# Fitting a nanobody to a mixed polar and aromatic surface

A helical surface that mixes charged, polar and aromatic side chains poses a chemical problem. A binder can profit from covering the rings, but every polar group it buries needs a partner to replace lost water. The target here, a bacterial large polyvalent protein-associated domain-containing protein, presented such a surface to a ranked series of nanobody variants. All structures and binding outcomes were computed, and none was measured.

Target sequence: MGIEEILQRDSKYKYMLLGRMQSDCEYYLGFGNRNQSRLWAGNEEKQIEYMKQLYNSFDEDEKPQWLSMSQILDYARQMIPSAE

Starting nanobody: EVQLLESGGGLVQPGGSLRLSCAASGFTSSDPRSSWVRQAPGKGPEWVSGINDYFGFTYYARSVEGRFTISRDNSKNTLYLQMNSLRAEDTAVYYCAKGASFIKILRQSPSAHRGQGTLVTVSS

Folding the sequences together gives this model.
């Protein structure tokens, strides 16, 4: 499923997917030995790009309380070393 | 202040089952991660399993996948580890950690657990 289709889904689906993608990043960086196959989006760059778009698709008062853009950017720095 | 209390450990034969519990009180955290970590005698700590507290997504070390099940009870702030088909190599002290990032739990410290642990001994 591509990002355009994902962004058209209801908020409940989008919250769940964003939470899944955060958990996948944590596993990848922790004990998943940086295994791309465990990332929902299939690779590091897509994972981060989709998370940003999902996060930004929520109105300010609907953004998740358990994730910030700062955290997404921290994942990016650790998952994509050249991105600094 | 947060307090974590592991329980449910004991002596079992190979092939047996145990259910570990981790009761949390006073816990507050913006990080929705909970984990089980174990440490076998004379070895470094090993992450066993993790769960996302809000949505219930679960993760397992390959050595336990298919045999162990992590879960939580929303109403009791209690984390569980159901251990089936136990093997001698599962012998360890098991610790829970709540609110801790998976990124840091083994990278910066041999142990990032919050409780005293519960001993599981699998012996024929």

Each candidate added script-chosen swaps to the best design so far. Numbering runs sequentially along each chain rather than by an antibody scheme. Target residues are labelled as such, and all others belong to the nanobody, whose binding loops are CDR1, CDR2 and CDR3.

1. Pro32Tyr/Ala100Ser/Leu106Ala was predicted to bind far more tightly than the start, which had no reliable docking position. Tyr32 in CDR1 hydrogen-bonded to target Gln22, while Ala106 in CDR3 rested against target Gly30 and Phe31. Ser100 made no consistent contact. No single swap could be credited, and all three were carried forward.

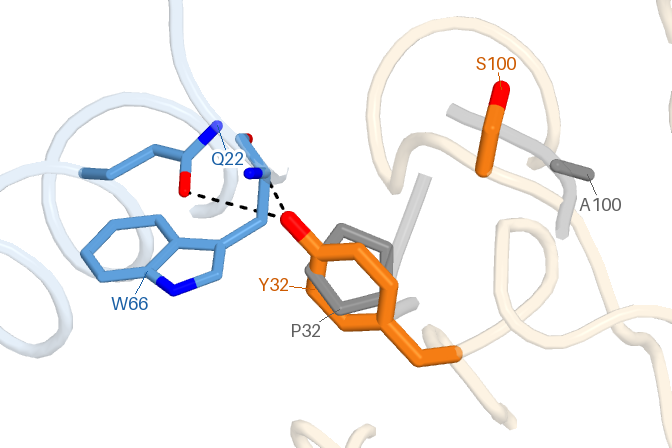
Pro32Tyr and Ala100Ser with target Gln22 and Trp66, showing old side chains in gray, new ones in orange and target residues in blue. Only one of the repeated predictions is pictured each time, with dashes for its possible hydrogen bonds; a bond that most other predictions lack is treated as absent in the text.

2. Arg33Ser/Ile103Met gave a predicted loss. Arg33 had hydrogen-bonded to target Gln22 and leaned on target Glu26, and serine did neither. Met103 still touched target Glu26 and Leu29 but lacked isoleucine's backbone hydrogen bond to that glutamate and its contact with target Tyr75. Phe102 also lost its bond to target Glu26, and Thr58 and Tyr59 let go of target Arg38.

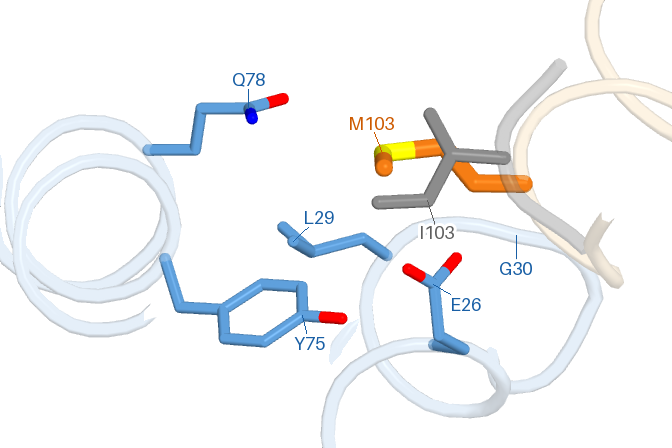
Ile103Met with target Glu26, Leu29 and Tyr75.

3. Tyr54Trp/Tyr59Asn was far inferior by the score and could not be placed reliably. In CDR2, Tyr54 had made no lasting contact, whereas Tyr59 had lain against target Ser23, Asp24, Tyr27 and Arg38, hydrogen-bonding to the aspartate's side chain and backbone. Asparagine was probably too short to do the same.

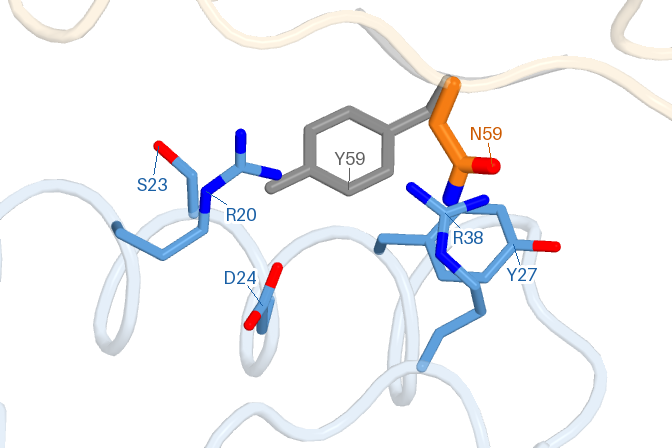
Tyr59Asn, laid onto the earlier pose, with target Asp24 and Tyr27.

4. Arg33Ser/Phe55Leu/Tyr59Trp was predicted to be severely damaging, leaving no dependable model of the complex. Besides removing Arg33, it replaced the Phe55 ring that had nestled among target Tyr15, Met16, Gly19 and Trp66. Trp59 remained aromatic but was bulkier and had no hydroxyl to offer target Asp24. Any of these changes could have mattered.

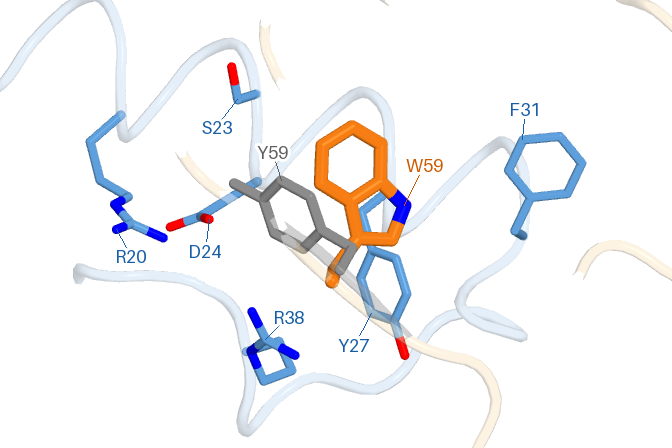
Tyr59Trp, laid onto the earlier pose, with target Asp24, Tyr27 and Phe31.

5. Arg33Lys/Tyr59Leu was predicted to bind much more weakly, and its placement was uncertain. Lysine preserved the positive charge that had sat beside target Glu26, though with fewer hydrogen-bond donors. Leucine lacked both the flat ring and the polar tip that apparently suited target Tyr27 and Asp24.

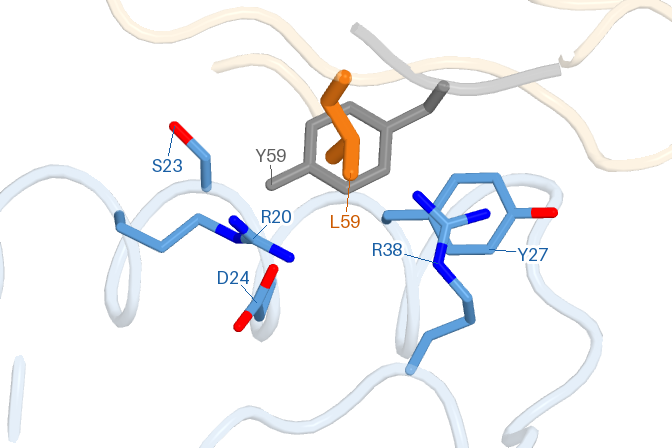
Tyr59Leu with target Ser23, Asp24 and Tyr27.

6. Phe102Asn/Ala106Ser brought a large predicted loss. Phe102 had covered target Glu26, Tyr27 and Phe31, but Asn102 only grazed the glutamate, and Ser106 hardly reached target Phe31. The nanobody shifted, bringing Tyr54 against target Met16 and pulling Phe55 off target Gly19 and Trp66. Small polar groups seemed a poor match for this aromatic patch.

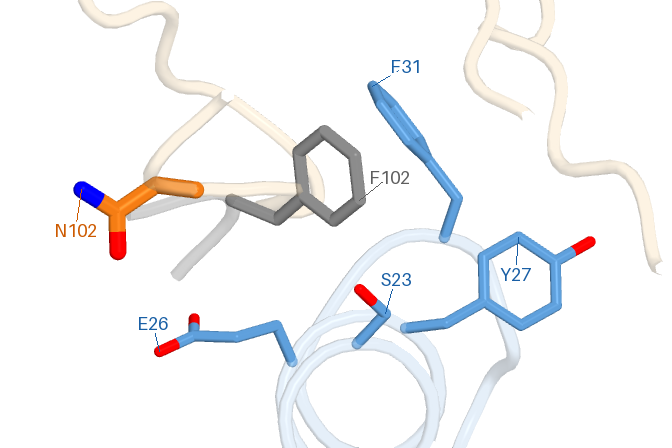
Phe102Asn with target Glu26, Tyr27 and Phe31.

7. Tyr54Ile/Ala106Arg was far inferior by the score, with no trustworthy docking. Arginine put a long, charged chain where alanine had met target Gly30 and Phe31, and isoleucine replaced a ring with no steady partner. The contacts did not show which swap was responsible.

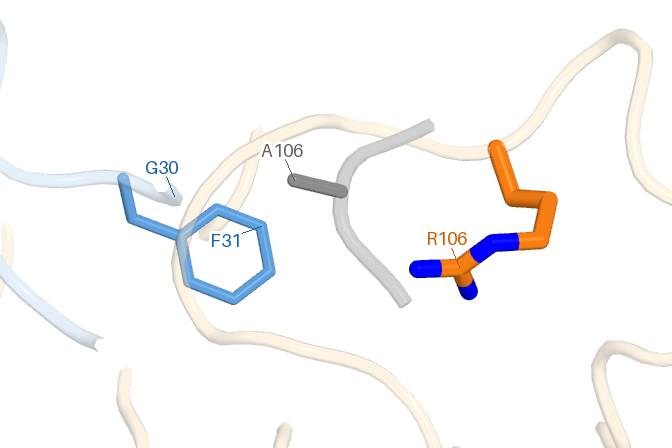
Ala106Arg, laid onto the earlier pose, with target Gly30 and Phe31.

8. Phe102Tyr/Ile103Lys was predicted to be highly damaging and left the binding mode unresolved. Both original residues had bonded to target Glu26 through their backbones, with their nonpolar side chains against target Tyr27, Leu29, Phe31 and Tyr75. Burying an added hydroxyl and a charge there may have been costly.

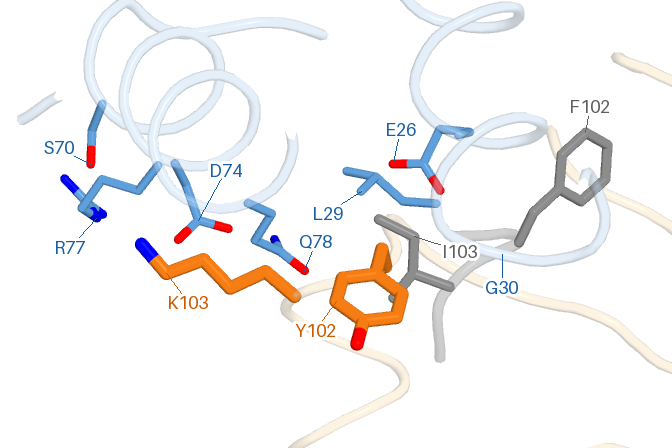
Phe102Tyr and Ile103Lys, laid onto the earlier pose, with target Glu26, Leu29 and Asp74.

9. Arg33Phe/Phe55Gly produced a steep predicted loss and no convincing complex. Phenylalanine could not reproduce arginine's hydrogen bond to target Gln22. Glycine removed the whole side chain that had met target Tyr15, Met16 and Trp66, and may also have loosened CDR2.

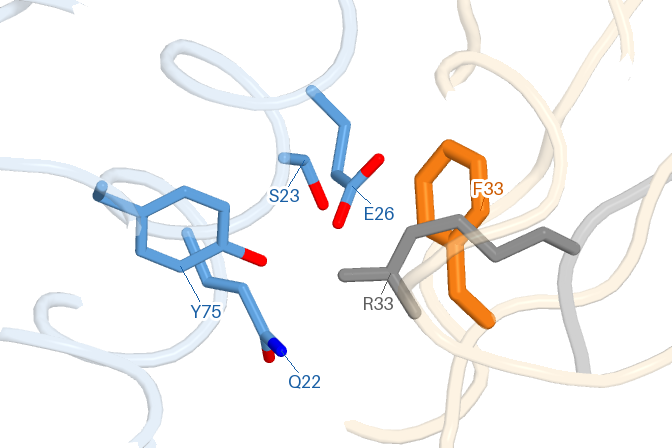
Arg33Phe with target Gln22, Ser23 and Glu26.

10. Phe57Trp/Ala106Asn was predicted to bind far more weakly, and the nanobody docked differently. Phe57 had fitted against target Met16, Gly19 and Arg20, but Trp57 touched only the arginine, and Asn106 had no stable partner. The larger ring perhaps fitted poorly in the space over the target's glycine.

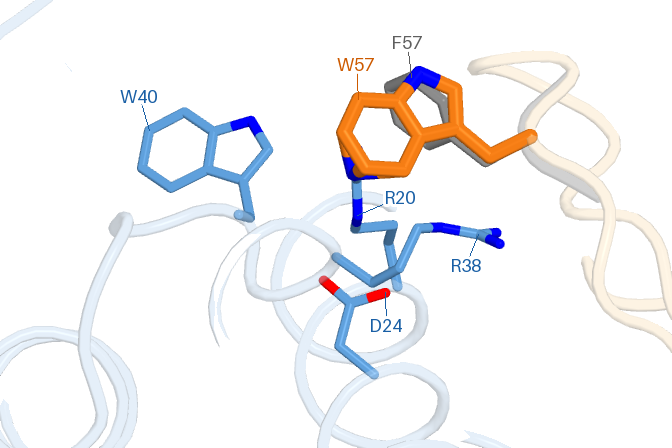
Phe57Trp, with the old nanobody laid onto the new pose, near target Arg20, Arg38 and Trp40.

11. Ser100Ala/Lys104Asp/Ala106Leu was greatly inferior by the score and had no settled position. It reversed two of the first candidate's swaps and flipped a charge in CDR3. Of the replaced residues, only Ala106 had steadily touched the target, so leucine's fit was one suspect, alongside altered loop shape or charge.

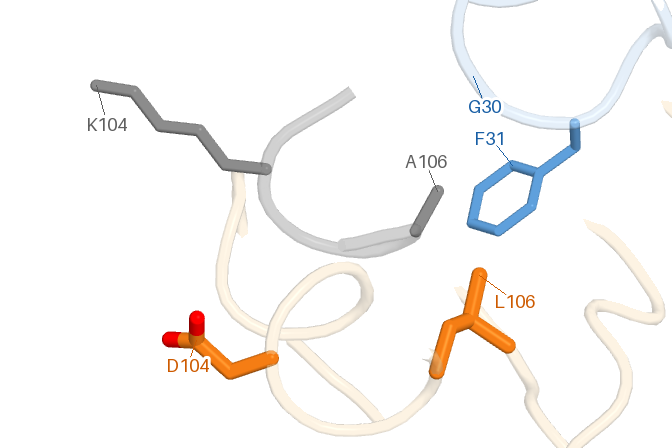
Lys104Asp and Ala106Leu, laid onto the earlier pose, with target Gly30 and Phe31.

12. Tyr32Pro/Ala106Arg gave a predicted gain and became the best design so far. Arg106 kept the contacts with target Gly30 and Phe31 and added a hydrogen bond to the backbone of target Leu29. This may have outweighed the costs: Pro32 merely brushed target Trp66, positions 32 and 33 lost their bonds to target Gln22, and Asp31 approached the like-charged target Glu26. In hindsight, candidate 7 probably suffered from Ile54 or from its particular combination of residues.

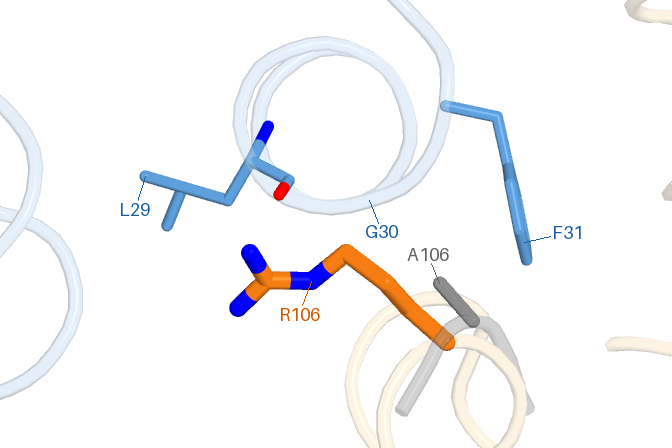
Ala106Arg with target Leu29, Gly30 and Phe31.

13. Ser101Thr/Arg106Gly was predicted to be very damaging, and no reliable docking emerged. Glycine had no side chain to lay over target Gly30 and Phe31. Threonine retained a hydroxyl, but its extra methyl might have disturbed the hydrogen bond Ser101 had made to target Glu26.

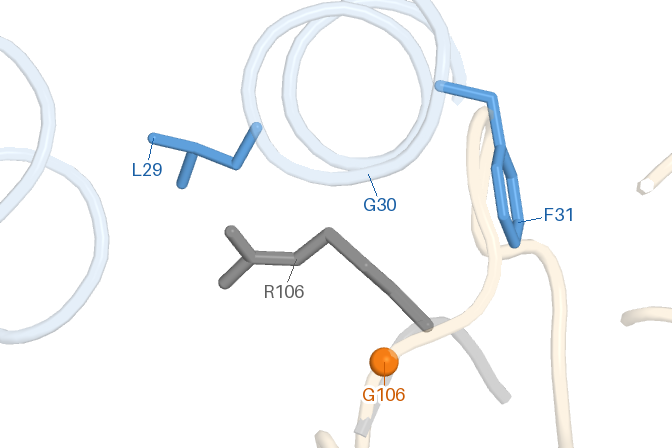
Arg106Gly, laid onto the earlier pose, with target Leu29, Gly30 and Phe31.

14. Phe57Tyr/Arg106Asn led to a large predicted loss and an uncertain placement. Tyrosine added a hydroxyl to a ring that had sat against target Met16, Gly19 and Arg20, possibly crowding it. Asparagine probably lacked arginine's reach toward the backbone of target Leu29.

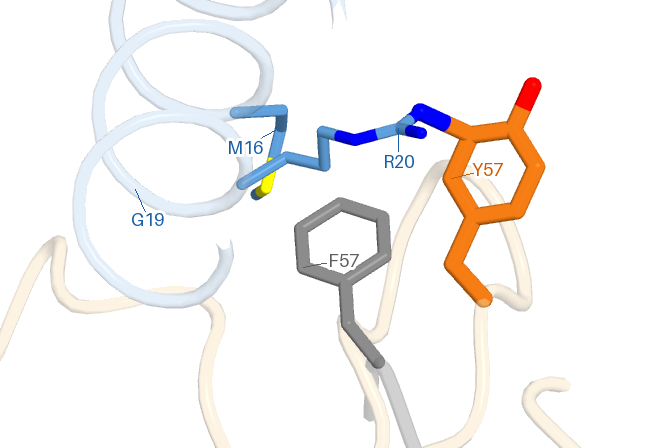
Phe57Tyr with target Met16, Gly19 and Arg20.

15. Thr58Ala/Ile103Leu was predicted to bind much more weakly, without a well-defined complex. Thr58 had only skimmed target Arg38, while Ile103 had contacted target Glu26, Leu29 and Tyr75. The contacts did not readily explain so large an effect, although both swaps removed branching next to the backbone, which can shape a loop.

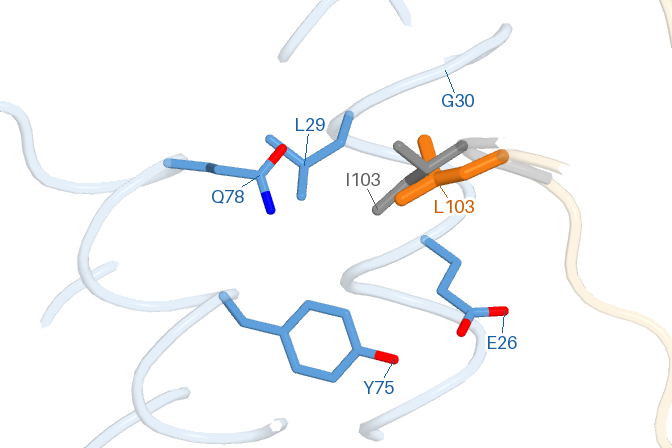
Ile103Leu with target Glu26, Leu29 and Tyr75.

16. Tyr59Ser/Phe102Leu was far inferior by the score. Ser59 gave up all of tyrosine's contacts, including the bonds to target Asp24. Leu102 held on to target Glu26 and Phe31 but lost target Tyr27, and among other rearrangements Asn52 lost its bond to target Ser23. Position 59 looked like the greater cost.

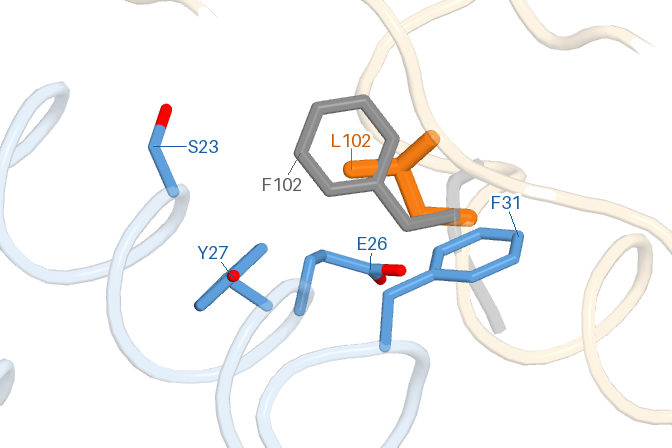
Phe102Leu with target Glu26, Tyr27 and Phe31.

17. Pro32Tyr/Arg33Phe was predicted to be advantageous, and both swaps were kept. Where proline had scarcely made contact, Tyr32 lay against target Trp66 and hydrogen-bonded to its backbone and to target Gln22. Phe33 gave up arginine's bond to target Ser23 but spread across target Gln22, Ser23 and Glu26. Asp31 no longer sat near target Glu26, though Ile103 lost target Tyr75. With Phe33 accommodated here, Gly55 became the likelier problem in candidate 9.

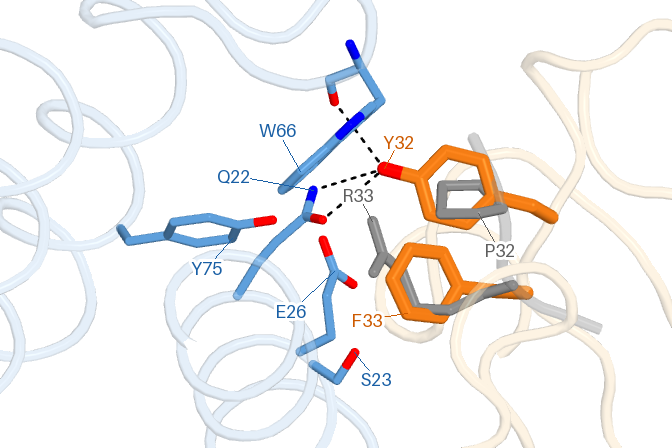
Pro32Tyr and Arg33Phe with target Gln22, Ser23, Glu26 and Trp66.

18. Tyr32Leu/Arg106Tyr was predicted to be tolerated, with essentially no change, and was not carried forward. Leu32 lost tyrosine's hydrogen bonds and only grazed target Trp66. Tyr106 still covered target Gly30 and Phe31 but lacked arginine's bonds to the target backbone. Those bonds were apparently dispensable in this combination, though the contacts did not show what compensated.

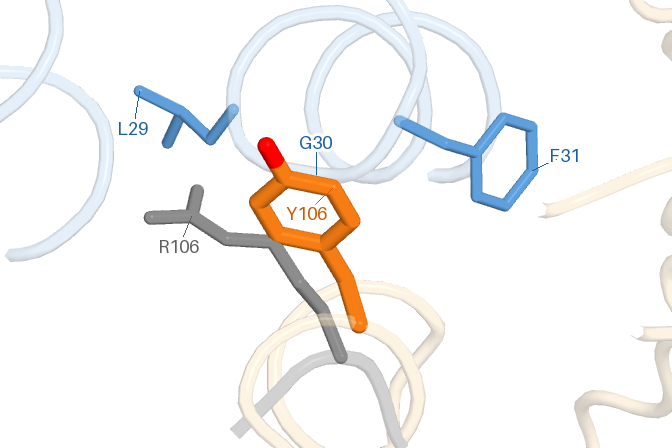
Arg106Tyr with target Leu29, Gly30 and Phe31.

19. Phe55Ile/Phe57Thr/Ser101His gave a heavy predicted loss and could not be docked with confidence. It removed two rings that had lined the target helix from Tyr15 to Ser23, and put a bulkier group where serine had bonded to target Glu26. Both lost packing and crowding were plausible causes.

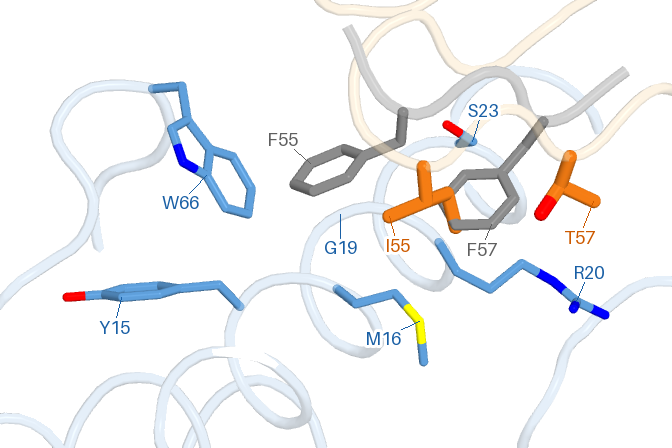
Phe55Ile and Phe57Thr with target Tyr15, Met16, Gly19, Arg20 and Trp66.

The best design overall was candidate 17, which differed from the start by Pro32Tyr/Arg33Phe/Ala100Ser/Leu106Arg. It had a confidently modelled interface and was predicted to bind far more tightly than the start.

Final nanobody: EVQLLESGGGLVQPGGSLRLSCAASGFTSSDYFSSWVRQAPGKGPEWVSGINDYFGFTYYARSVEGRFTISRDNSKNTLYLQMNSLRAEDTAVYYCAKGSSFIKIRRQSPSAHRGQGTLVTVSS

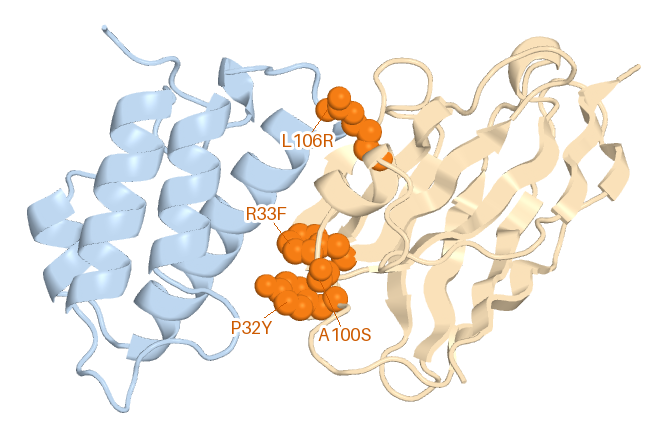
The final complex, with the target in pale blue, the nanobody in pale orange and side chains that differ from the start as orange spheres.

The predictions favored aromatic rings laid along the target's helical face, with hydrogen-bond partners for its acids. In CDR2, that meant phenylalanines at 55 and 57 around target Gly19, and Tyr59 pairing ring contact with bonds to target Asp24. In CDR3, the small Ser101 hydroxyl and the backbones of Phe102 and Ile103 met target Glu26, while the two nonpolar side chains covered target Phe31 and Leu29. Trp47, Asn52 and Ile105 also made contacts but were never varied.

Positions 32, 33 and 106 allowed more choice. Tyr32 with Phe33 was favored around target Gln22, and alanine, arginine or tyrosine at 106 could each cover target Gly30 and Phe31. Because swaps always came in groups, individual preferences remained inferences. On that basis, the predictions argued against shrinking or enlarging the rings at 55, 57 and 59, adding polarity at 102 or 103, or assuming that a conservative swap would be harmless.